The binder examined here covers a surface of an ABM domain-containing protein from Actinomycetes where helices, a loop and a β-strand near the C-terminus come together. It is a nanobody (VHH) of 112 residues, numbered sequentially along the chain rather than by an antibody scheme. Every structure and binding outcome described here comes from computational prediction, not from measurement.

Target sequence: MSTERHIAIAQYRVKAGGEEKFKDVLRQHSATLRALGLITERPVEVFLGTERKLEGPFFVEIFEWAGGEEAVGLAHTHPQVTALWETIGELCEPRGGKPMFEFVGVAPLSLS

Starting nanobody sequence: EVQLVESGGGLVQAGGSLRLSCVASGITISGGIFAWYRQPPGNERDWVATILGKRTFYADSVKGRFTVSRDNAKNTLYLQMNSLEPEDTATYYCWDYFRQIWGQGTLVTVSS

Here is the predicted structure of the unmutated complex.
């Protein structure tokens, strides 16, 4: 049952010139998710990154869904959350045949 | 139980049209983020289109020819494919971004 912990790694391909506005929207995103109880107390982390052979602003956001599938379901139907996702989508672009943003679900893995 | 089931694939002549359906069960399709991907024979799965709230996004190779939509009453995601080309031959999958689940796929074969 390795899916019990629902850490999301969000990858955003941000349009050049939109970086400051995108950062503002991400602050609203994490604050909204937290206020609605949809993410855990795990700190939300945000990174600037690069993609091999692709140019343009690339952001990574890491957060953890509270209660997993239930929190995801509530986020899908919550008008404040869906409005933020629409804004995020408009600030992003497809790049190199990949979508404007992607989510990857992860769980901690012990290597000891 | 959460499932996505694609249908509507088949054999079609170049220049023709098909509409694919993805019926969701165990989740609501309204408000969420869903995508169509395709896997050409012997190749990797490629992004085709994303629907995010009221917004739609398309890969360059299908823009202007394909339209993604949803029917909330039927809990169904659609992909309308027009002006089909042999290069569109692939198994088409719908994808739930947050729950990271795939459908079983529906085969589209475009003959010249």
């Amino acid at each position: 049952m390795s899916t019990e912990r629902h850490i999301a790694i969000a990858q955003y391909r941000v349009k050049a010139g939109g970086e400051e506005k995108f950062k503002d929207v991400l602050r609203q995103h994490s604050a909204t998710l937290r206020a609605l109880g949809l993410i855990t107390e795990r700190p939300v982390e945000v990174f600037l990154g690069t993609e091999r052979k692709l140019e343009g602003p690339f952001f990574v956001e890491i957060f953890e869904w509270a209660g997993g599938e239930e929190a995801v379901g509530l986020a899908h139907t919550h008008p404040q959350v869906t409005a933020l996702w629409e804004t995020i989508g408009e600030l992003c672009e497809p790049r190199g045949g990949k979508p404007m943003f992607e989510f990857v679900g992860v769980a901690p893995l012990s290597l000891s | 139980e959460v499932q996505l089931v694609e249908s509507g694939g088949g054999l079609v002549q170049a220049g023709g049209s098909l509409r694919l359906s993805c019926v969701a069960s165990g989740i609501t399709i309204s408000g969420g983020i869903f995508a169509w991907y395709r896997q050409p024979p012997g190749n990797e799965r490629d992004w085709v289109a994303t629907i995010l709230g009221k917004r739609t996004f398309y890969a360059d190779s299908v823009k202007g020819r394909f339209t993604v939509s949803r029917d909330n009453a039927k809990n169904t995601l659609y992909l309308q494919m027009n002006s089909l080309e042999p290069e569109d031959t692939a198994t088409y999958y719908c994808w739930d971004y947050f729950r990271q689940i795939w459908g079983q796929g529906t085969l589209v074969t475009v003959s010249s």

Each mutant is made from the running best, initially the starting nanobody, and compared with it. All substitutions are in the binder.

The first mutant carries Y97L in CDR3, where Tyr97 lies against target Phe101 and hydrogen-bonds to its backbone. Binding is computed to be essentially unaltered, and the running best stands. Leu97 lacks the hydrogen bond but touches target Phe101 and Phe103, so nonpolar contact appears sufficient here.

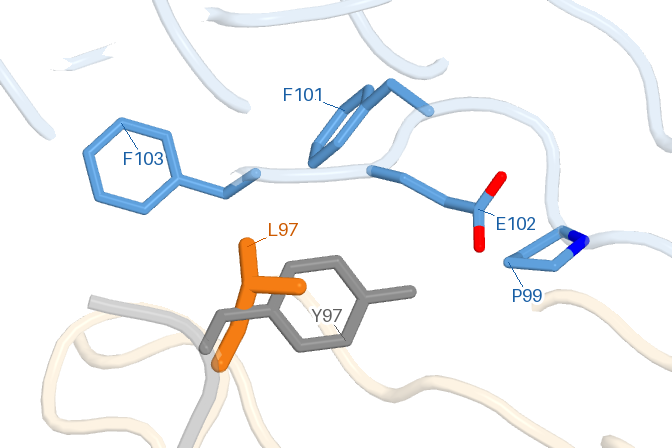
Y97L beside target Phe101 and Phe103, with the old side chain gray, the new one orange and target residues blue. Only one of the repeated predictions is pictured each time, with dashes for its possible hydrogen bonds; the description keeps to bonds found in a majority of the models.

The next mutant pairs L52N in CDR2 with F98V in CDR3. Leu52 contacts target Trp85, Glu86 and Phe101, while Phe98 sits among target Trp65, Val72, His76, Trp85 and Phe103. With both in place, the target is predicted to be engaged far worse than by the running best. No reliable binding arrangement emerges. Making one side chain polar and shortening the other may strip the cover from target Trp85, although their effects cannot be separated.

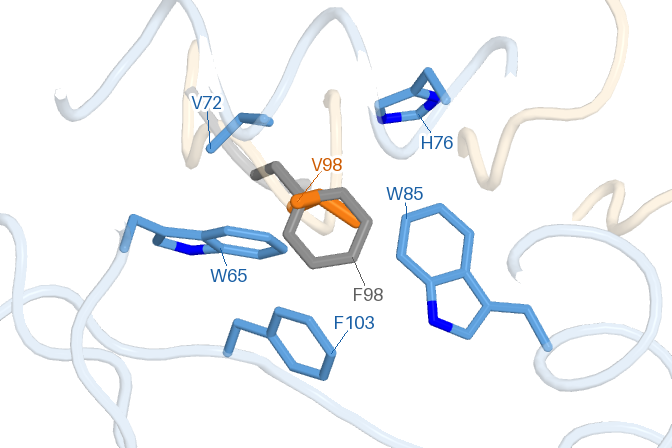
F98V with target Trp65, Val72, His76, Trp85 and Phe103.

G31N and I33M in CDR1 are combined with R55L in CDR2. Gly31 grazes target His76 and Thr82, Ile33 contacts target Trp85 and Phe101, and Arg55 lies along target Glu86 and forms a salt bridge with Glu90. Modeling suggests that the binder gains affinity, and this mutant becomes the running best. On the target, Asn31 rests against Thr82, Met33 against Met100 and Phe101, and Leu55 against Glu86, Gly89 and Glu90. Binder Phe57 also reaches target Pro94, while Tyr97 loses its hydrogen bond. Added packing plausibly outweighs the lost salt bridge, but no single substitution can be credited.

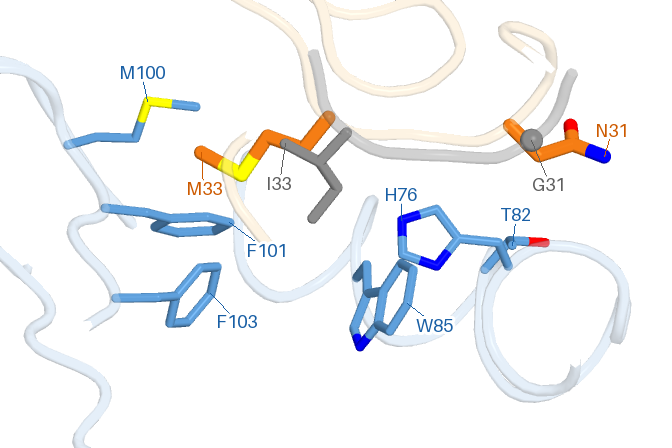
I33M and G31N near target Thr82, Trp85, Met100 and Phe101.

Another mutant joins M33Y, F57L and Q100H. Met33 touches target Met100 and Phe101, Phe57 covers target Gly89, Pro94 and Met100, and Gln100 contacts target Val104 and hydrogen-bonds to the Phe103 backbone. Predicted affinity is diminished versus the running best. Tyr33 adds a hydrogen bond to the target Phe101 backbone, but Leu57 misses Gly89 and His100 misses Val104. Binder Trp47 and Thr50 also lose contacts with target Lys98, Pro99 and Met100, so looser packing on this loop may be responsible.

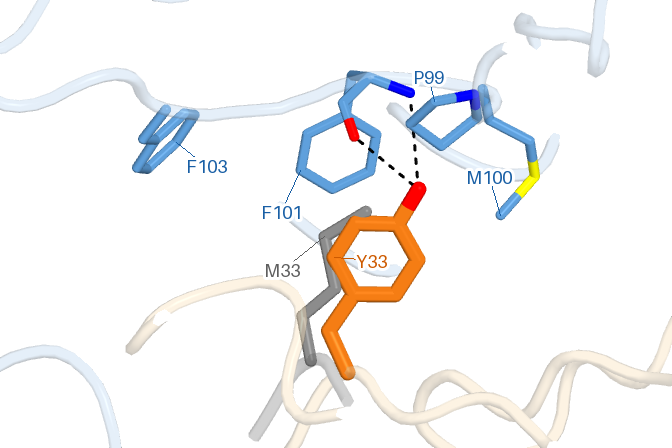
M33Y beside target Pro99, Met100, Phe101 and Phe103.

L52Y replaces a leucine now nestled against target Trp85, Met100 and Phe101. Swapping in tyrosine is expected to leave the nanobody a far weaker binder. Tyr52 hydrogen-bonds to the target Thr82 backbone and contacts Trp85 and Glu86, but leaves Met100 and Phe101. Binder Asn31 loses target Thr82, and binder Lys54 loses its backbone hydrogen bond to target Glu86. The ring seems too large for the space that leucine fills.

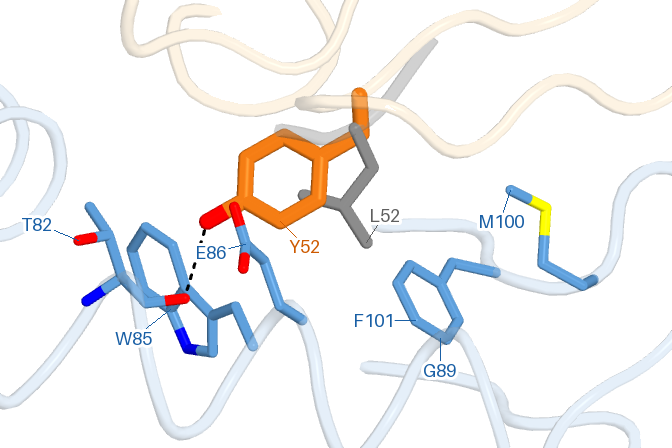
L52Y among target Thr82, Trp85, Glu86, Met100 and Phe101.

Y97W enlarges a ring that, in the running best, contacts target Pro99, Phe101 and Phe103. The prediction shows no real departure from the running best, which is retained. Trp97 keeps target Pro99 and Phe101 and trades Phe103 for Glu102. Together with Y97L, this suggests that the site accepts hydrophobic side chains of quite different sizes.

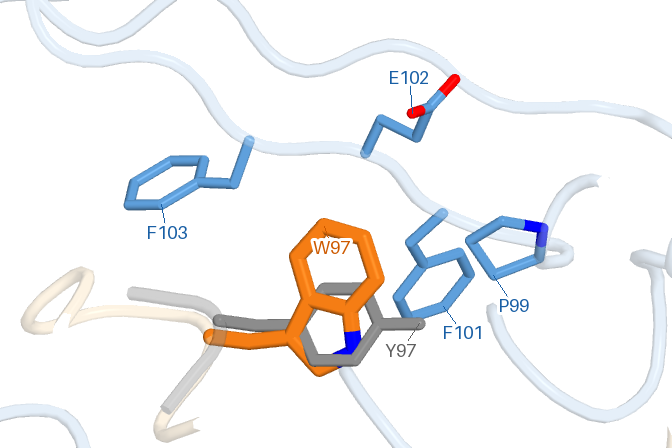
Y97W with target Pro99, Phe101, Glu102 and Phe103.

G32N in CDR1 is tested together with L55N. Gly32 only skims target His76, whereas Leu55 lies across target Glu86, Gly89 and Glu90. Far weaker binding is computed for this pair. Asn32 gains a hydrogen bond to target His76, but Asn55 retains only faint contact with the two glutamates, and binder Asn31 leaves target Thr82. Lost helix packing at binder position 55, disturbance of CDR1 by a side chain at 32, or both could account for the result.

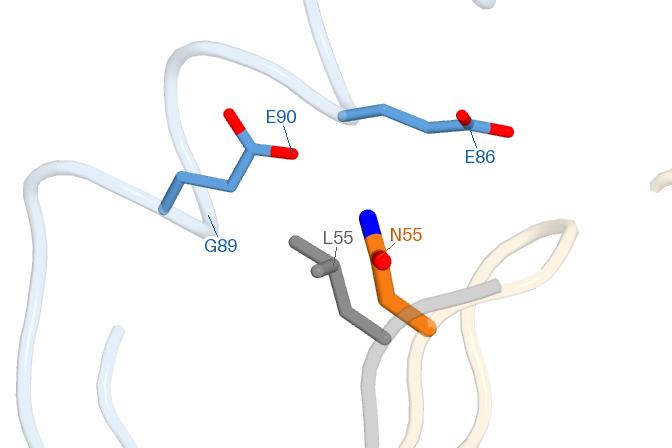
L55N opposite target Glu86, Gly89 and Glu90.

S30R in CDR1 accompanies Q100L in CDR3. Ser30 has marginal contact with target His76, and Gln100 touches target Val104 and hydrogen-bonds to the Phe103 backbone. With these in place, the model has the target engaged better, and the mutant becomes the running best. Arg30 remains marginal, Leu100 lies against target Phe103 and Val104, and binder Asn31 gains a hydrogen bond to the target His76 backbone. Leucine suits this nonpolar stretch of strand and is a plausible source of the gain, though it is not tested alone.

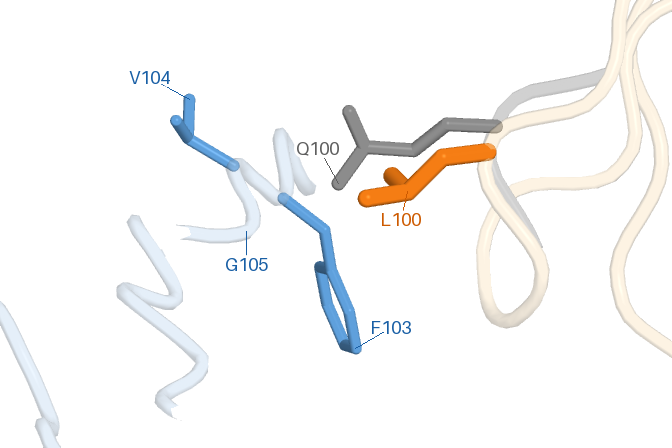
Q100L beside target Phe103, Val104 and Gly105.

Y58F removes the hydroxyl from a CDR2 tyrosine that has no persistent contact with the target. Modeling suggests that the binder retains about the same affinity, and the substitution is not carried forward. Phe58 likewise stays clear of the target, which probably explains the indifference.

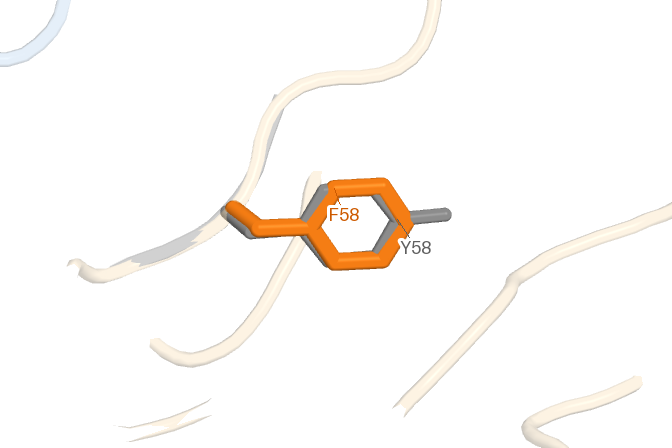
Y58F, with no target residue near enough to be drawn.

A further mutant combines G32R with L55N, again replacing the glycine that brushes target His76 and the leucine on target Glu86, Gly89 and Glu90. Predicted affinity falls far below that of the running best. Arg32 contacts target His76, but Asn55 keeps only Glu86. Binder Asn31 loses both target His76 and Thr82, and Phe57 loses target Pro94. The shared L55N is a natural suspect, yet both mutants carrying it also replace Gly32, so the cause remains unresolved.

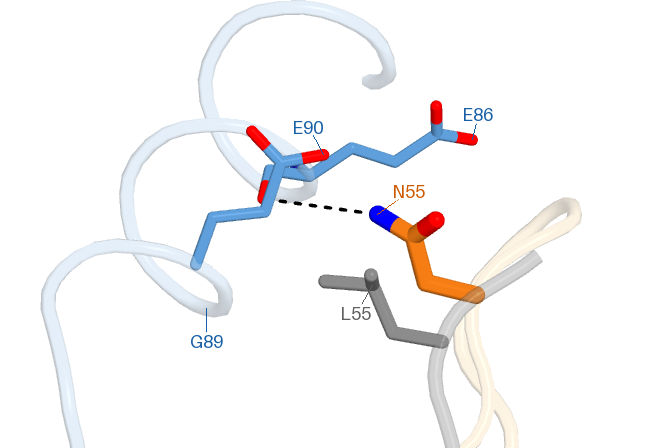
L55N near target Glu86, Gly89 and Glu90.

Y97R puts a positive charge in place of the ring that rests on target Pro99 and Phe101. The swap is expected to leave a weaker binder. Arg97 moves to target Phe103 and hydrogen-bonds to its backbone, while binder Leu100 loses that residue and Asn31 loses its bond to target His76. Since leucine and tryptophan are tolerated, the likely cost is the loss of hydrophobic cover on target Phe101.

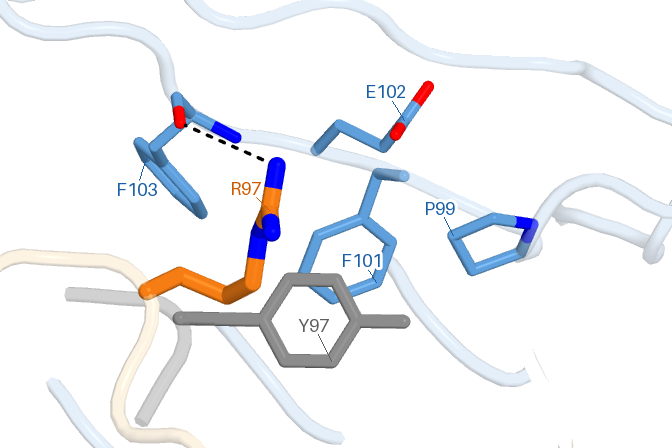
Y97R with target Pro99, Phe101, Glu102 and Phe103.

R30K and F98P together alter an arginine at the fringe of target His76 and a phenylalanine that contacts target His76, Trp85 and Phe103. The prediction is a decline from the running best. Lys30 makes no lasting contact, Pro98 keeps only target His76, and binder Asn31 loses its hold on target His76 and Thr82. Proline is probably too short to reach Trp85 and Phe103 and may constrain CDR3, although R30K could contribute.

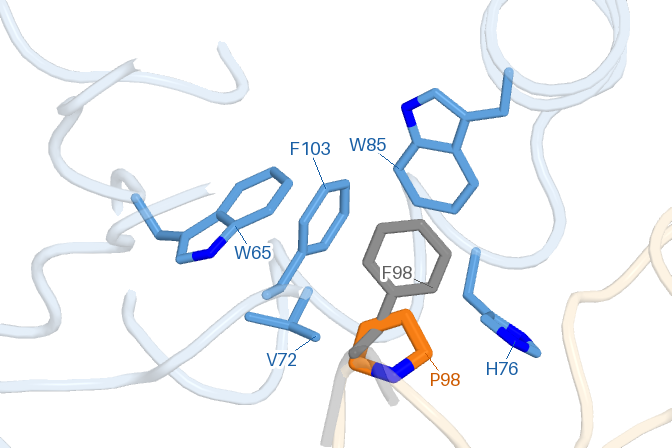
F98P among target His76, Trp85 and Phe103.

N31P, F57Y and R99I change one residue in each CDR. Asn31 touches target Thr82 and hydrogen-bonds to the His76 backbone, Phe57 contacts target Pro94 and Met100, and Arg99 forms a salt bridge with target Glu69. Computed binding is far weaker. Pro31 keeps Thr82 without the hydrogen bond, Ile99 exchanges the salt bridge for contact with target Val72, and binder Lys54 loses its bond to target Glu86. Tyr57 adds a hydrogen bond to the target Gly89 backbone, which apparently cannot offset these losses, though individual effects are unknown.

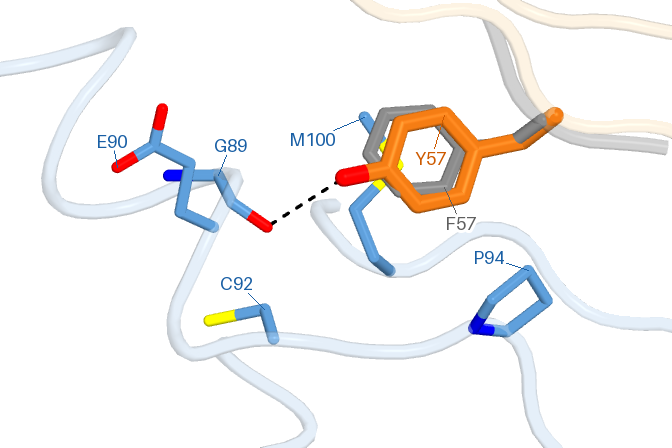
F57Y near target Gly89, Pro94 and Met100.

K54Y and F57L both fall in CDR2, where Lys54 makes a backbone hydrogen bond to target Glu86 and Phe57 rests on target Pro94 and Met100. With the two in place, predicted engagement is far worse than for the running best. The model cannot place the mutant on the target with any certainty, so there are no contacts to explain the result.

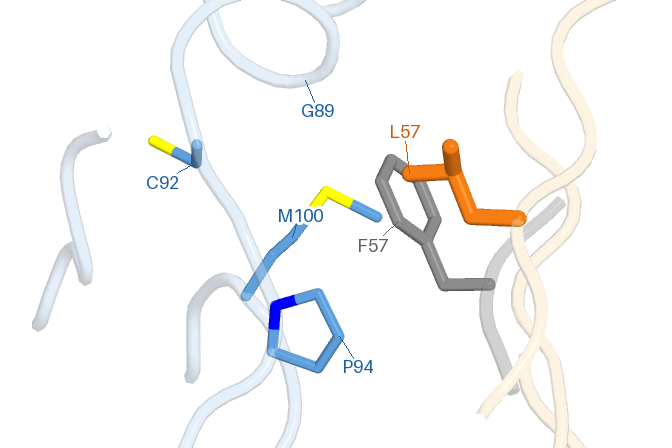
F57L with target Gly89, Cys92, Pro94 and Met100.

L55F introduces an aromatic ring where leucine spans target Glu86, Gly89 and Glu90. Modeling suggests that the binder loses affinity. Phe55 only grazes target Glu86, and binder Lys54 loses its backbone hydrogen bond to the same residue. Hydrophobicity alone thus seems insufficient, and leucine probably fits the helix surface beside Gly89 better than a rigid ring.

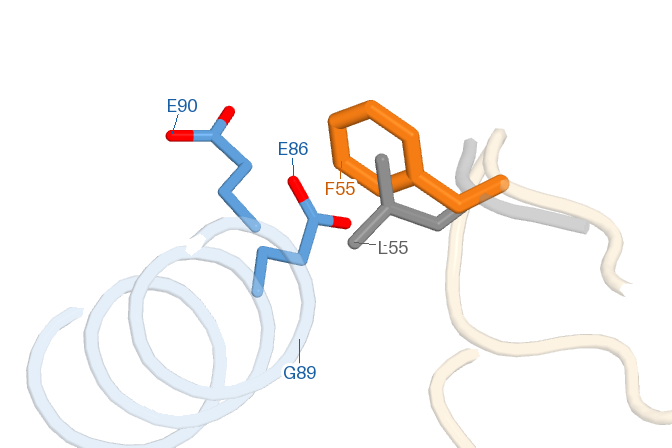
L55F opposite target Glu86, Gly89 and Glu90.

F98Y is paired with L100I in CDR3. Phe98 contacts target His76, Trp85 and Phe103, and Leu100 contacts target Phe103 and Val104. Affinity is predicted to be lower than in the running best. Tyr98 keeps the old partners and adds target Val72, but Ile100 leaves both of its predecessor's partners and just skims target Gly105. Binder Asn31 also loses its bond to target His76. The β-branched isoleucine may fit the strand poorly, though a penalty for burying the tyrosine hydroxyl is also possible.

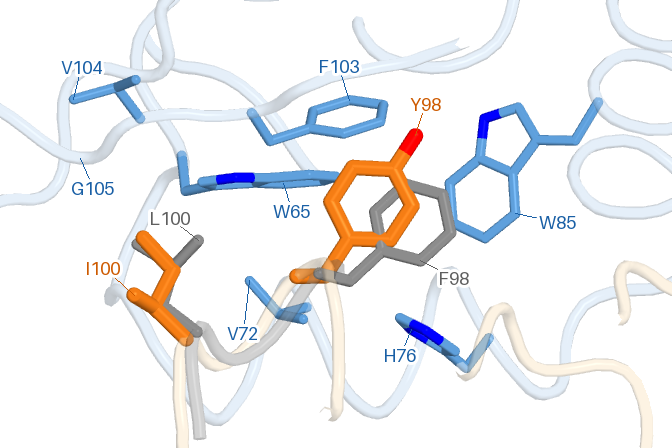
F98Y and L100I near target Val72, His76, Trp85, Phe103, Val104 and Gly105.

F57L is next made alone, replacing the ring on target Pro94 and Met100. Swapping in leucine is expected to weaken binding. Leu57 touches the same two residues, so the contacts do not explain the loss; a flat ring may simply cover them more fully. This substitution may have contributed to both earlier declines involving it, and the steeper fall with K54Y suggests an additional cost at binder position 54.

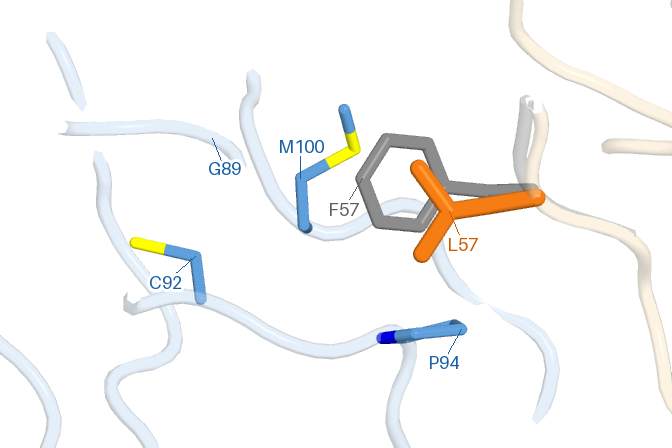
F57L beside target Pro94 and Met100.

F98M places a flexible thioether side chain where phenylalanine meets target His76, Trp85 and Phe103. The prediction is an improvement, and the mutant becomes the running best. Met98 keeps all three partners and reaches target Trp65. Binder Met33 also gains target Trp85 and Phe103, and Trp47 gains target Met100. Methionine probably has the length that valine and proline lack, while adapting to this aromatic pocket more readily than a ring.

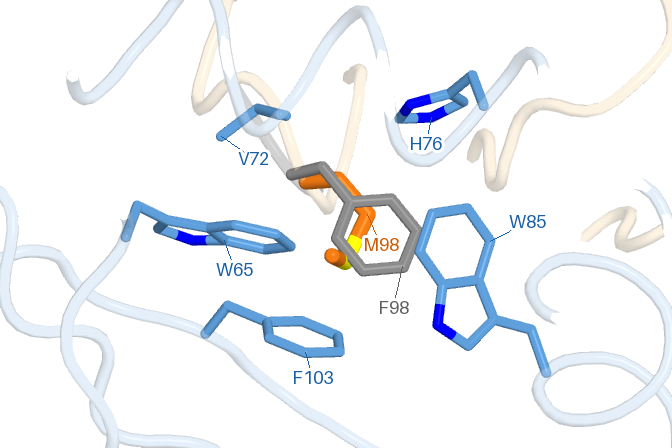
F98M among target Trp65, His76, Trp85 and Phe103.

This mutant is the best design overall and carries S30R, G31N, I33M, R55L, F98M and Q100L. It is predicted to bind far better than the starting nanobody, and its interface is modeled with confidence.

Final nanobody sequence: EVQLVESGGGLVQAGGSLRLSCVASGITIRNGMFAWYRQPPGNERDWVATILGKLTFYADSVKGRFTVSRDNAKNTLYLQMNSLEPEDTATYYCWDYMRLIWGQGTLVTVSS

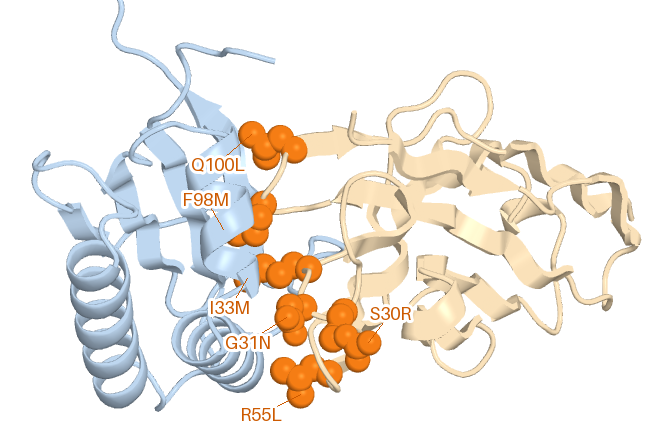
The whole final complex, with the target pale blue, the binder pale orange and side chains that differ from the start shown as orange spheres.

The predictions favor a binder that covers the target's Trp85, Met100, Phe101 and Phe103 with well-fitted nonpolar side chains. At binder position 98 they favor methionine, reaching into the pocket lined by target Trp65, His76, Trp85 and Phe103. They favor leucine at 52 against target Trp85 and Phe101, leucine at 55 along the target helix, and phenylalanine at 57 over target Pro94 and Met100, a loop that binder Trp47 and Thr50 also cover. Position 97 accepts tyrosine, leucine or tryptophan. Met33, Leu100 and Asn31 belong to the favored design, though each enters alongside other substitutions. Binder Asn31 and Lys54 hydrogen-bond to target His76 and Glu86, and these bonds are often absent from mutants predicted to be weaker.

The predictions disfavor tyrosine at binder position 52, phenylalanine at 55, leucine at 57 and arginine at 97. Less certainly, because they appear only in combinations, they argue against replacing Gly32 or Lys54, against asparagine at 52 or 55, against short side chains at 98 and against isoleucine at 100. Above all, they disfavor gaining a hydrogen bond at the expense of close nonpolar packing.